# Binder recognition at a site on a DUF4258 domain

A lone histidine sits among a lysine and several arginines on the helical side of this site, next to strands bearing leucine, isoleucine and tyrosine. The target was a DUF4258 domain-containing protein from Oceanithermus sp., and the binder was a 92-residue miniprotein. Nothing was measured in a laboratory: all structures and effects on binding were computed.

Target sequence: MTRTVKIRYTKHALRRMRERKISKGQVALALREPDHLYRDMGLQVAERKTDRGNILRVYFREENGVETVVLVITVYRTRRWGKGRMKR

Starting binder sequence: MSAEEEAERRLRAVEELLGDELEGVIIMFMPSASRESRRILRRLLEKIEKGRPFSKEDLEALLAILEENVGKVEDPEEAREVIERIRAILAD

Backbone model:
């Protein structure tokens, strides 16, 4: 029943979100409906294209106990997809 | 107060100041770092994951890597700010 995902943020992630004007709604959407999802550096990475054509990249960790908690480690707004894509 | 107690206080100050920010900072530098630097950064990330403190040597190695790569990261201004904060703590 408890499929609700609780999202927590590190201080670093919150600072970057504030400075880059990235909303919690945008991060939640990227986590829920990523265009690409892969692992890097022991973390999970969700990427989603924004309305502006940039890519929102969310580095996060999941803790699966009684309830799933997603801890957002950091976020990036970037022009390029990360290493989880086939390189050309 | 002894020199060792001051060093331990300094290291705790860095941990408190960078706290949960440190992992994000290390991730910021990983793509631009050399293979050897990435190896060091991964070891530091493992320490964070396991809740182990950074030694003075760990902080010095981190600082050296940050300084070597500051011009190559996605957010050089944030990187410079972190470098300055670590330097201030280590110099104290």
């Amino acid at each position: 029943m408890t499929r609700t995902v609780k999202i927590r943020y590190t201080k670093h992630a919150l600072r970057r979100m504030r400075e880059r004007k990235i909303s919690k709604g945008q991060v939640a959407l990227a986590l829920r409906e990523p265009d690409h999802l892969y692992r890097d550096m022991g973390l999970q990475v969700a990427e989603r294209k924004t309305d502006r054509g940039n890519i929102l990249r969310v580095y996060f960790r999941e803790e699966n106990g009684v309830e799933t908690v997603v801890l957002v480690i950091t976020v990036y707004r970037t022009r390029r997809w990360g290493k989880g894509r086939m390189k050309r | 107060m002894s020199a060792e107690e001051e060093a331990e206080r300094r290291l705790r100050a860095v941990e408190e100041l960078l706290g949960d920010e440190l992992e994000g900072v290390i991730i910021m530098f990983m793509p631009s770092a050399s293979r050897e630097s990435r190896r060091i950064l991964r070891r530091l990330l493992e320490k964070i994951e396991k809740g182990r403190p950074f030694s003075k040597e760990d902080l010095e190695a981190l600082l050296a890597i940050l300084e070597e790569n500051v011009g190559k990261v996605e957010d050089p201004e944030e990187a410079r700010e972190v470098i300055e904060r670590i330097r201030a703590i280590l110099a104290d």

All mutations were in the binder, and each variant was compared with the working design, the best obtained up to that point.

1. I27Y placed a tyrosine in the binder's second helix. The contacts of I27 were unknown, since the starting design could not be docked reliably. The mutation was predicted to weaken binding and was dropped. The variant's placement was equally uncertain, leaving no structural explanation.

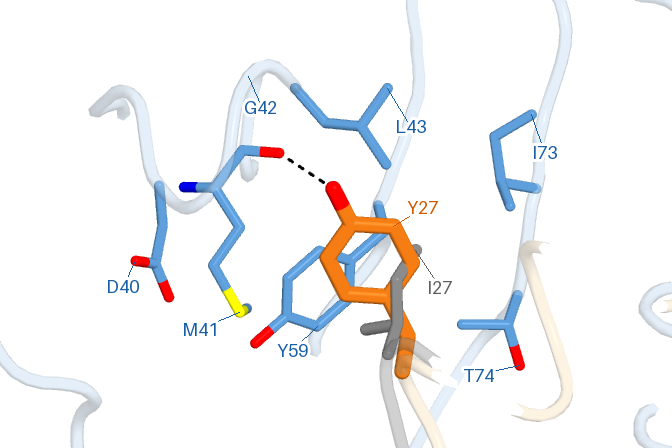
I27Y near target M41, Y59, I73 and T74, with the old side chain gray, the new one orange and target residues blue. Here and below, any dashes link polar atoms that lie close in one sampled model; the text counts only contacts that most of the models share.

2. G24N added a side chain to the same helix, at a glycine with no established contacts. Predicted binding weakened, and glycine stayed. No dependable complex emerged, though the position may have had little room for a side chain.

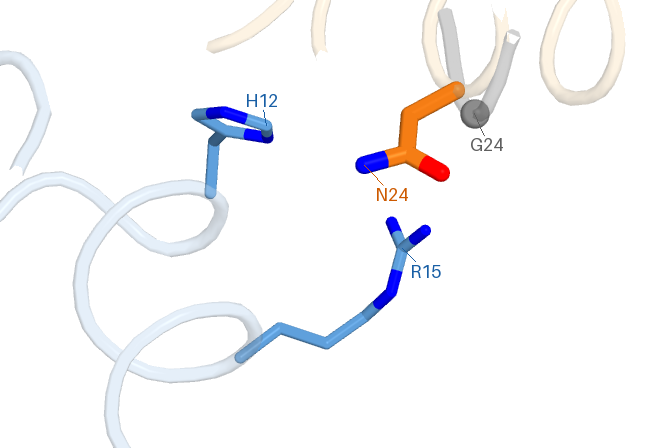
G24N near target H12 and R15, with the old binder laid onto the new pose.

3. D20N neutralized an aspartate in the second helix, whose partners were also unknown. This variant was predicted to strengthen binding and became the working design. The binder now had a credible placement, with N20 against target L71. A neutral amide probably suited that hydrophobic neighbor better than a carboxylate did.

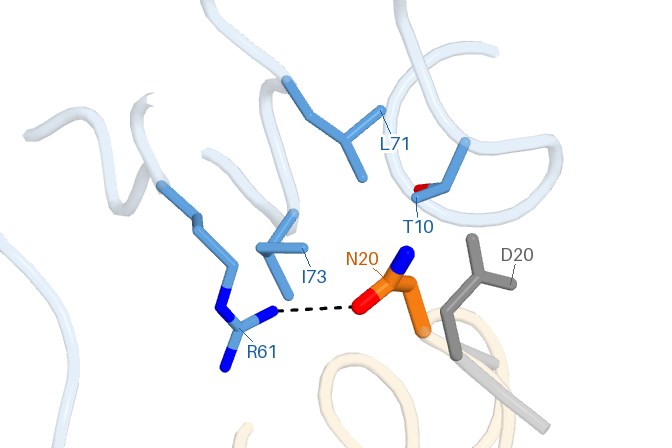
D20N near target T10, R61, L71 and I73, with the old binder laid onto the new pose.

4. E23K reversed the charge of a second-helix glutamate that formed a salt bridge with target R61. Weaker binding was predicted, and the mutation was set aside. The binding mode became uncertain, perhaps because the lysine brought a positive charge close to the arginine.

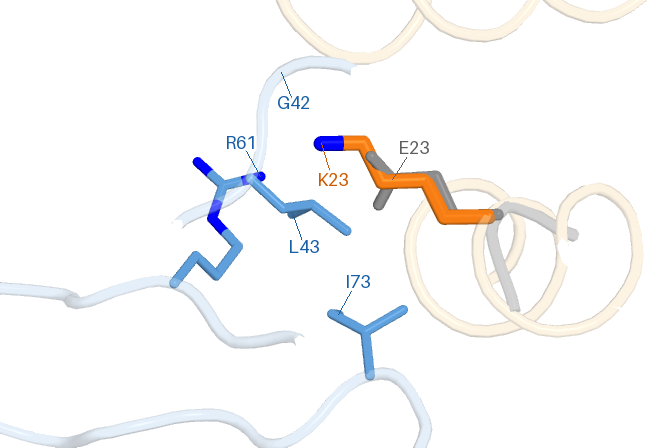
E23K near target L43, R61 and I73.

5. E78Q altered the fifth helix, where E78 hydrogen-bonded to target H12 and rested against both it and target R15. The amide was predicted to weaken binding and was not kept. No reliable complex remained. Since glutamine nearly matches glutamate in shape, the missing negative charge was the likely cause.

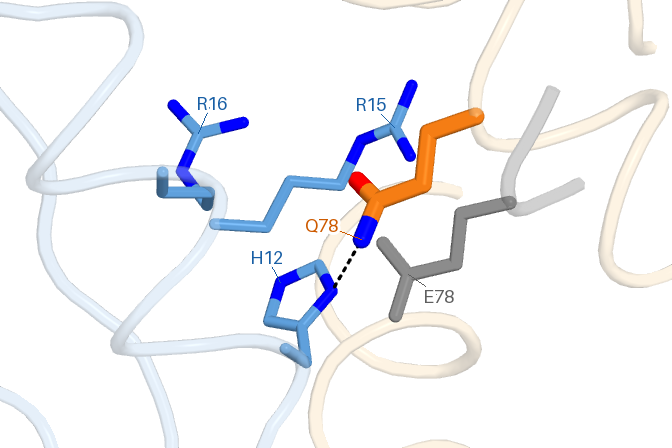
E78Q near target H12, R15 and R16.

6. E81R replaced another fifth-helix glutamate, the salt-bridge partner of target R15. Predicted binding fell, so E81 remained. The variant could not be placed with confidence, and repulsion between the two arginines was a plausible reason.

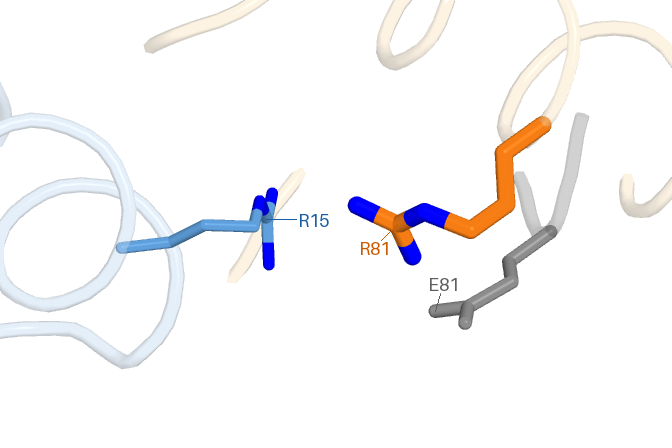
E81R beside target R15.

7. E78G removed the side chain that met target H12 and R15. This was predicted to weaken binding and was discarded. The variant had no well-defined position on the target. Glycine offered neither charge nor side-chain packing, and may also have loosened the helix.

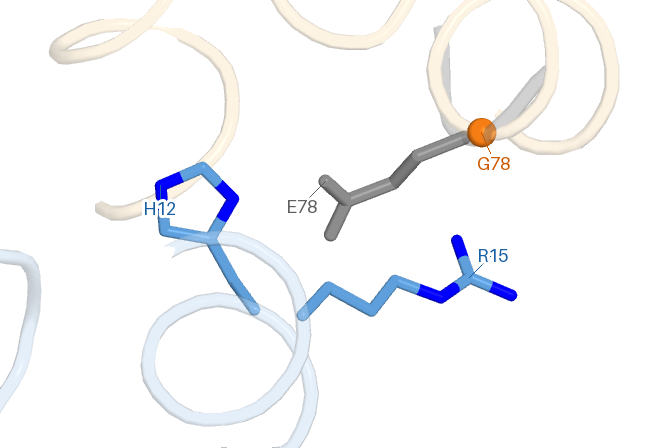
E78G near target H12 and R15, with the variant laid onto the earlier design's pose.

8. E78L put a hydrophobic side chain in place of the same partner of target H12 and R15. Binding was predicted to weaken greatly, and glutamate was retained. Docking was again unreliable. Leucine favors helices, so its poor match to this polar, positive patch seemed the likelier fault.

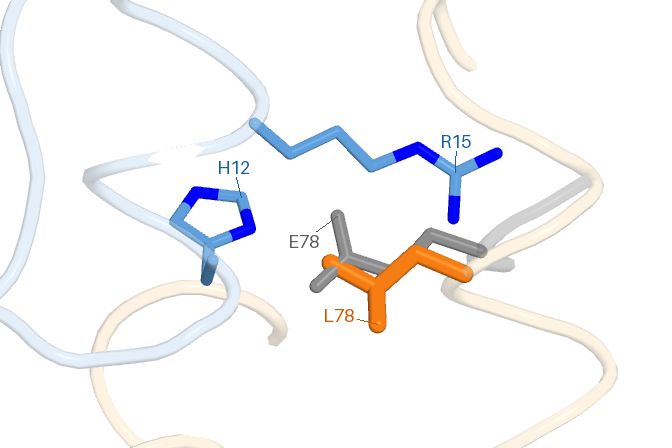
E78L near target H12 and R15.

9. N20K introduced a positive charge where asparagine lay against target L71. The lysine was predicted to weaken binding and was rejected. The complex lost its definition, possibly because a charge was unwelcome between the hydrophobic surface and nearby target R61.

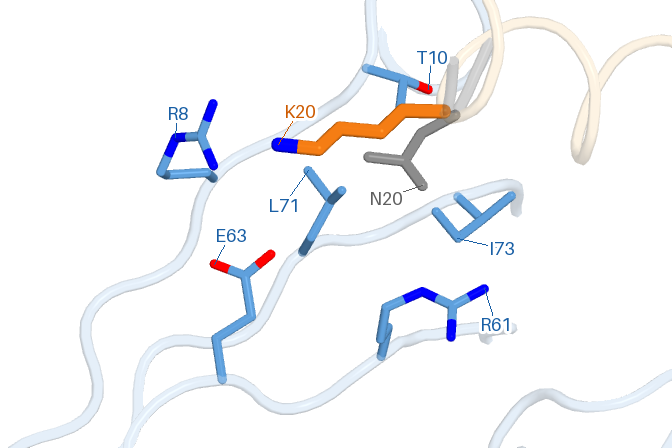
N20K near target R8, R61, L71 and I73.

10. I27V shortened a side chain that, in the working design, contacted target M41, Y59, T74 and Y76. The prediction was for weaker binding, and isoleucine stayed. No trustworthy placement was found. Together with the tyrosine result, this suggested a space suited to isoleucine's size and shape.

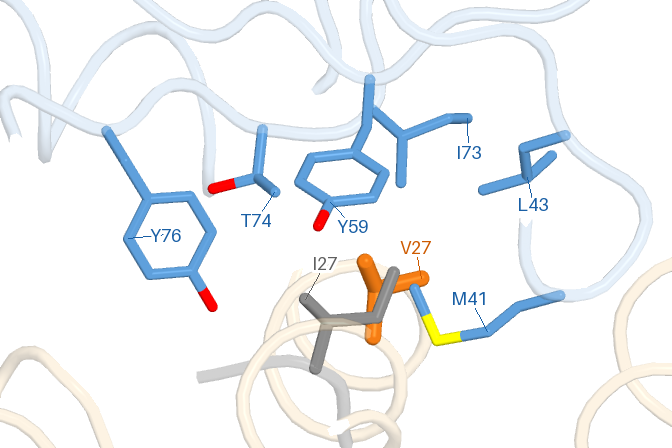
I27V near target M41, Y59, T74 and Y76.

11. E21H + M30V + E81Y changed two helices. E21 had touched target T10 and K11 and hydrogen-bonded to the backbone of target K11 and H12; M30 had touched target M41, and E81 had paired with target R15. Predicted binding was essentially unchanged, and the working design stood. H21 touched only target K11, V30 still reached target M41, and Y81 had no lasting partner. Binder N20 left target L71 and formed backbone hydrogen bonds with target K11 and H12, which may have offset the losses.

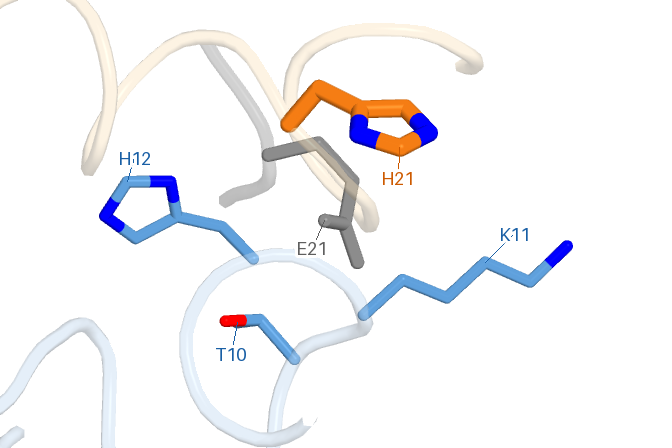
E21H near target T10, K11 and H12.

12. E23K + E74L + D75S replaced three acids. E23 had paired with target R61; in a binder loop, E74 had formed salt bridges with target R16 and R20, while D75 lay near the like-charged target E19. The combination was predicted to weaken binding severely and was abandoned. It gave no credible complex. E23K had been unfavorable alone, and removing loop charges beside the arginines probably added to the damage.

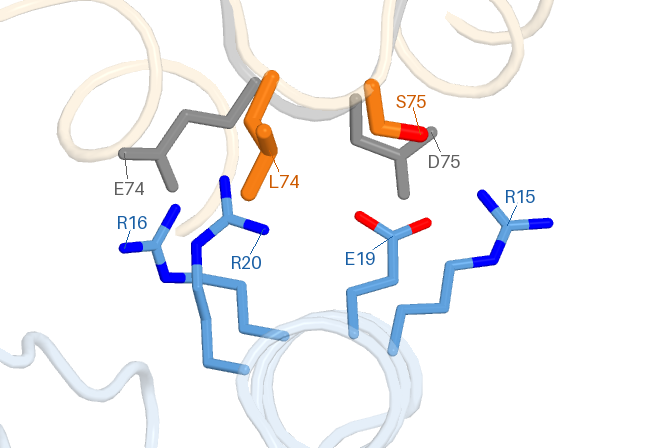
E74L + D75S near target R15, R16, E19 and R20, with the variant laid onto the earlier design's pose.

13. G24H + I27M + M28L reworked the second helix. G24 had grazed target H12, I73 and T74; I27 had contacted target M41, Y59, T74 and Y76; and M28 had brushed target H12, R16 and Y76. Far weaker binding was predicted, so none was kept. Placement became unreliable. Crowding at position 24 would fit the earlier asparagine result, but no single mutation could be blamed.

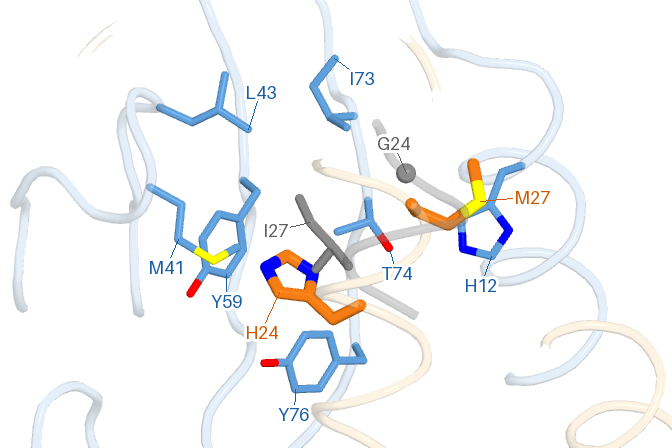
G24H + I27M near target H12, M41, Y59, I73 and T74.

14. E23A trimmed the glutamate paired with target R61 to a methyl group. It was predicted to strengthen binding greatly and entered the working design. A23 only grazed target I73, but new salt bridges joined binder D75 to target R16 and binder E77 to target R15, while binder E74 stopped packing against target R20. The old salt bridge was evidently dispensable. A small residue may have let the binder settle better than either glutamate or lysine allowed.

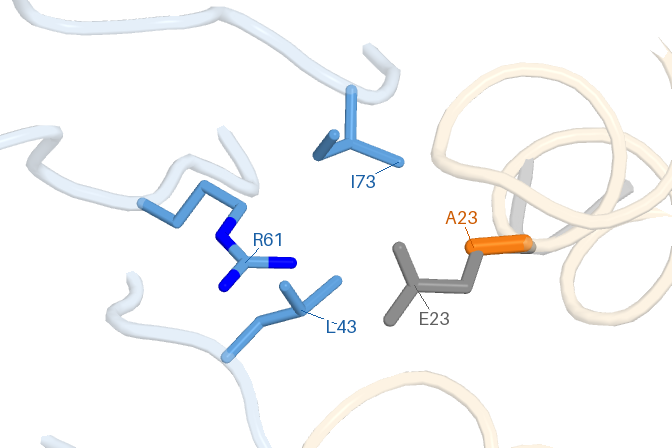
E23A near target L43, R61 and I73.

15. N20F + E46R + E49A involved the second and third helices. N20 by then hydrogen-bonded to target R61 and touched target L71 and I73. E46 had no steady partner, and E49 paired with target R39 and touched target G42. The set was predicted to strengthen binding, and all three were carried forward. F20 lay against target L43, R61, L71 and I73, R46 reached target M41, and A49 still met target G42. Binder M28 gained contact with target R16, whereas binder I27 lost target M41 and Y76, and binder E77 lost its salt bridge. Aromatic coverage of the hydrophobic patch plausibly helped, although its share was not isolated.

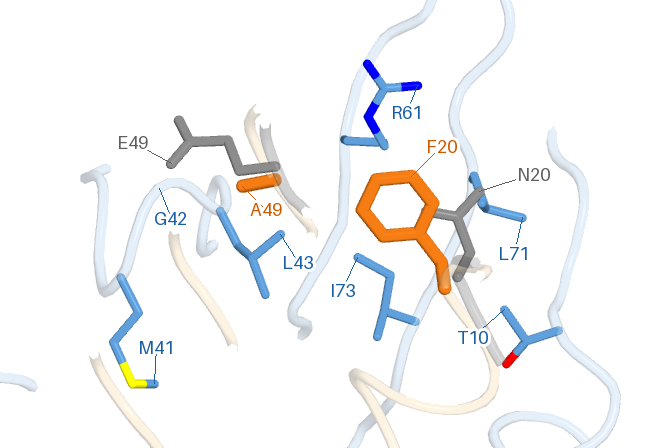
N20F + E49A near target G42, L43, R61, L71 and I73.

16. E21D + V82A + D92Q shortened the acid that touched target T10 and K11 and bonded to the target backbone, and changed two residues without steady target contacts. Predicted binding stayed about level, and the mutations were not adopted. D21 lost target T10 but kept the hydrogen bonds to the backbone of target K11 and H12, suggesting that either acid could serve. A82 and Q92 found no lasting partners.

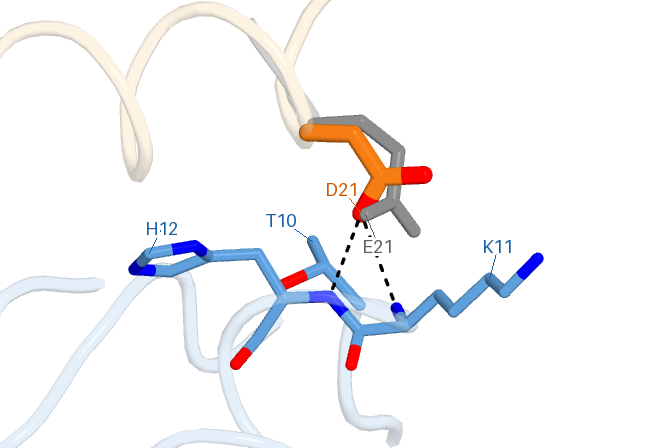
E21D near target T10, K11 and H12.

17. E78S shortened a glutamate that now formed a salt bridge with target R16, besides meeting target H12 and R15. Predicted binding weakened sharply, and E78 was kept. Serine made only a hydrogen bond to target R15. Binder V25 lost contact with target H12, and binder M28 and D75 stopped packing against target R16, so the long carboxylate probably held the surrounding interface together.

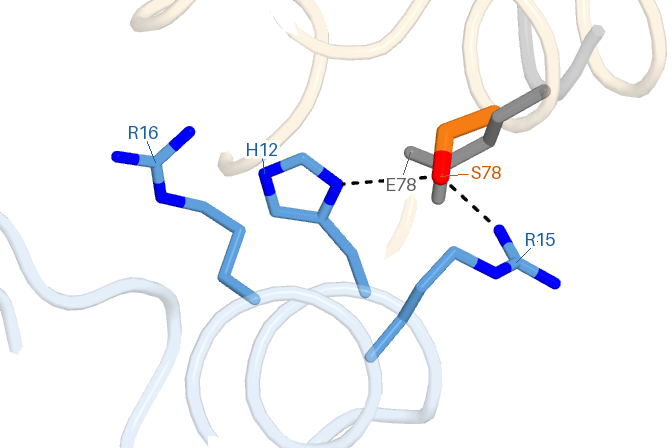
E78S near target H12, R15 and R16.

18. D75S removed the loop charge that now paired with target R15 and R16. The mutation was predicted to weaken binding and was dropped. S75 merely brushed target R15, R16 and E19. Binder E78 lost its salt bridge to target R16, and binder F20 and V25 lost target L43 and H12, respectively. The aspartate seemed to help seat the binder beyond its own contacts.

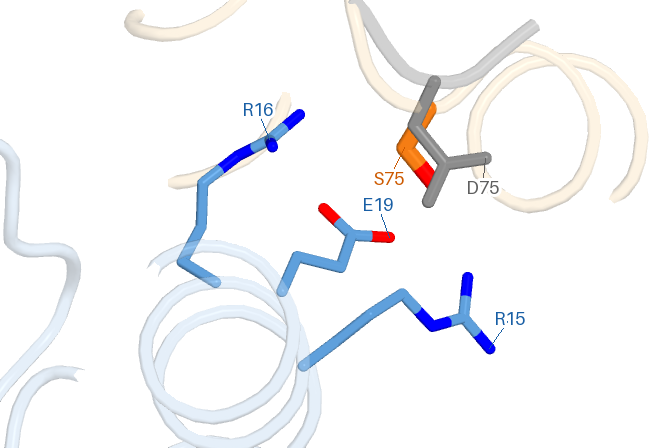
D75S near target R15, R16 and E19.

The best design overall came from variant 15 and differed from the start by D20F + E23A + E46R + E49A. Its interface was modelled confidently, and its predicted binding was far stronger than that of the starting design.

Final binder sequence: MSAEEEAERRLRAVEELLGFELAGVIIMFMPSASRESRRILRRLLRKIAKGRPFSKEDLEALLAILEENVGKVEDPEEAREVIERIRAILAD

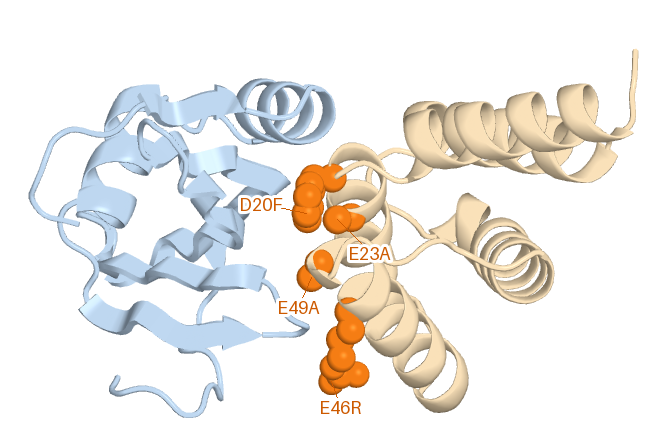
The final complex, with the target pale blue, the binder pale orange and side chains that differ from the start as orange spheres.

On the target's basic side, the predictions favored binder acids. E78, against target H12, R15 and R16, was the clearest requirement, since glutamine, glycine, leucine and serine all fared worse. Binder D75 and E74 extended the pairing across target R15, R16 and R20. Binder E81 also met target R15; arginine there was disfavored, though tyrosine passed within a combination. At binder position 21, either acid could bond to the backbone of target K11 and H12.

Along the target's strands, the predictions favored uncharged binder side chains of fitting size: phenylalanine at 20 over target L43, L71 and I73, alanine at 23, glycine at 24, and isoleucine at 27 against target Y59 and T74. Binder M30, R42, L45 and R46 gathered around target M41, though none was tested alone. The changes to avoid were positive charge facing target R15 or R61, loss of the acid at binder position 75 or 78, and added bulk at 24.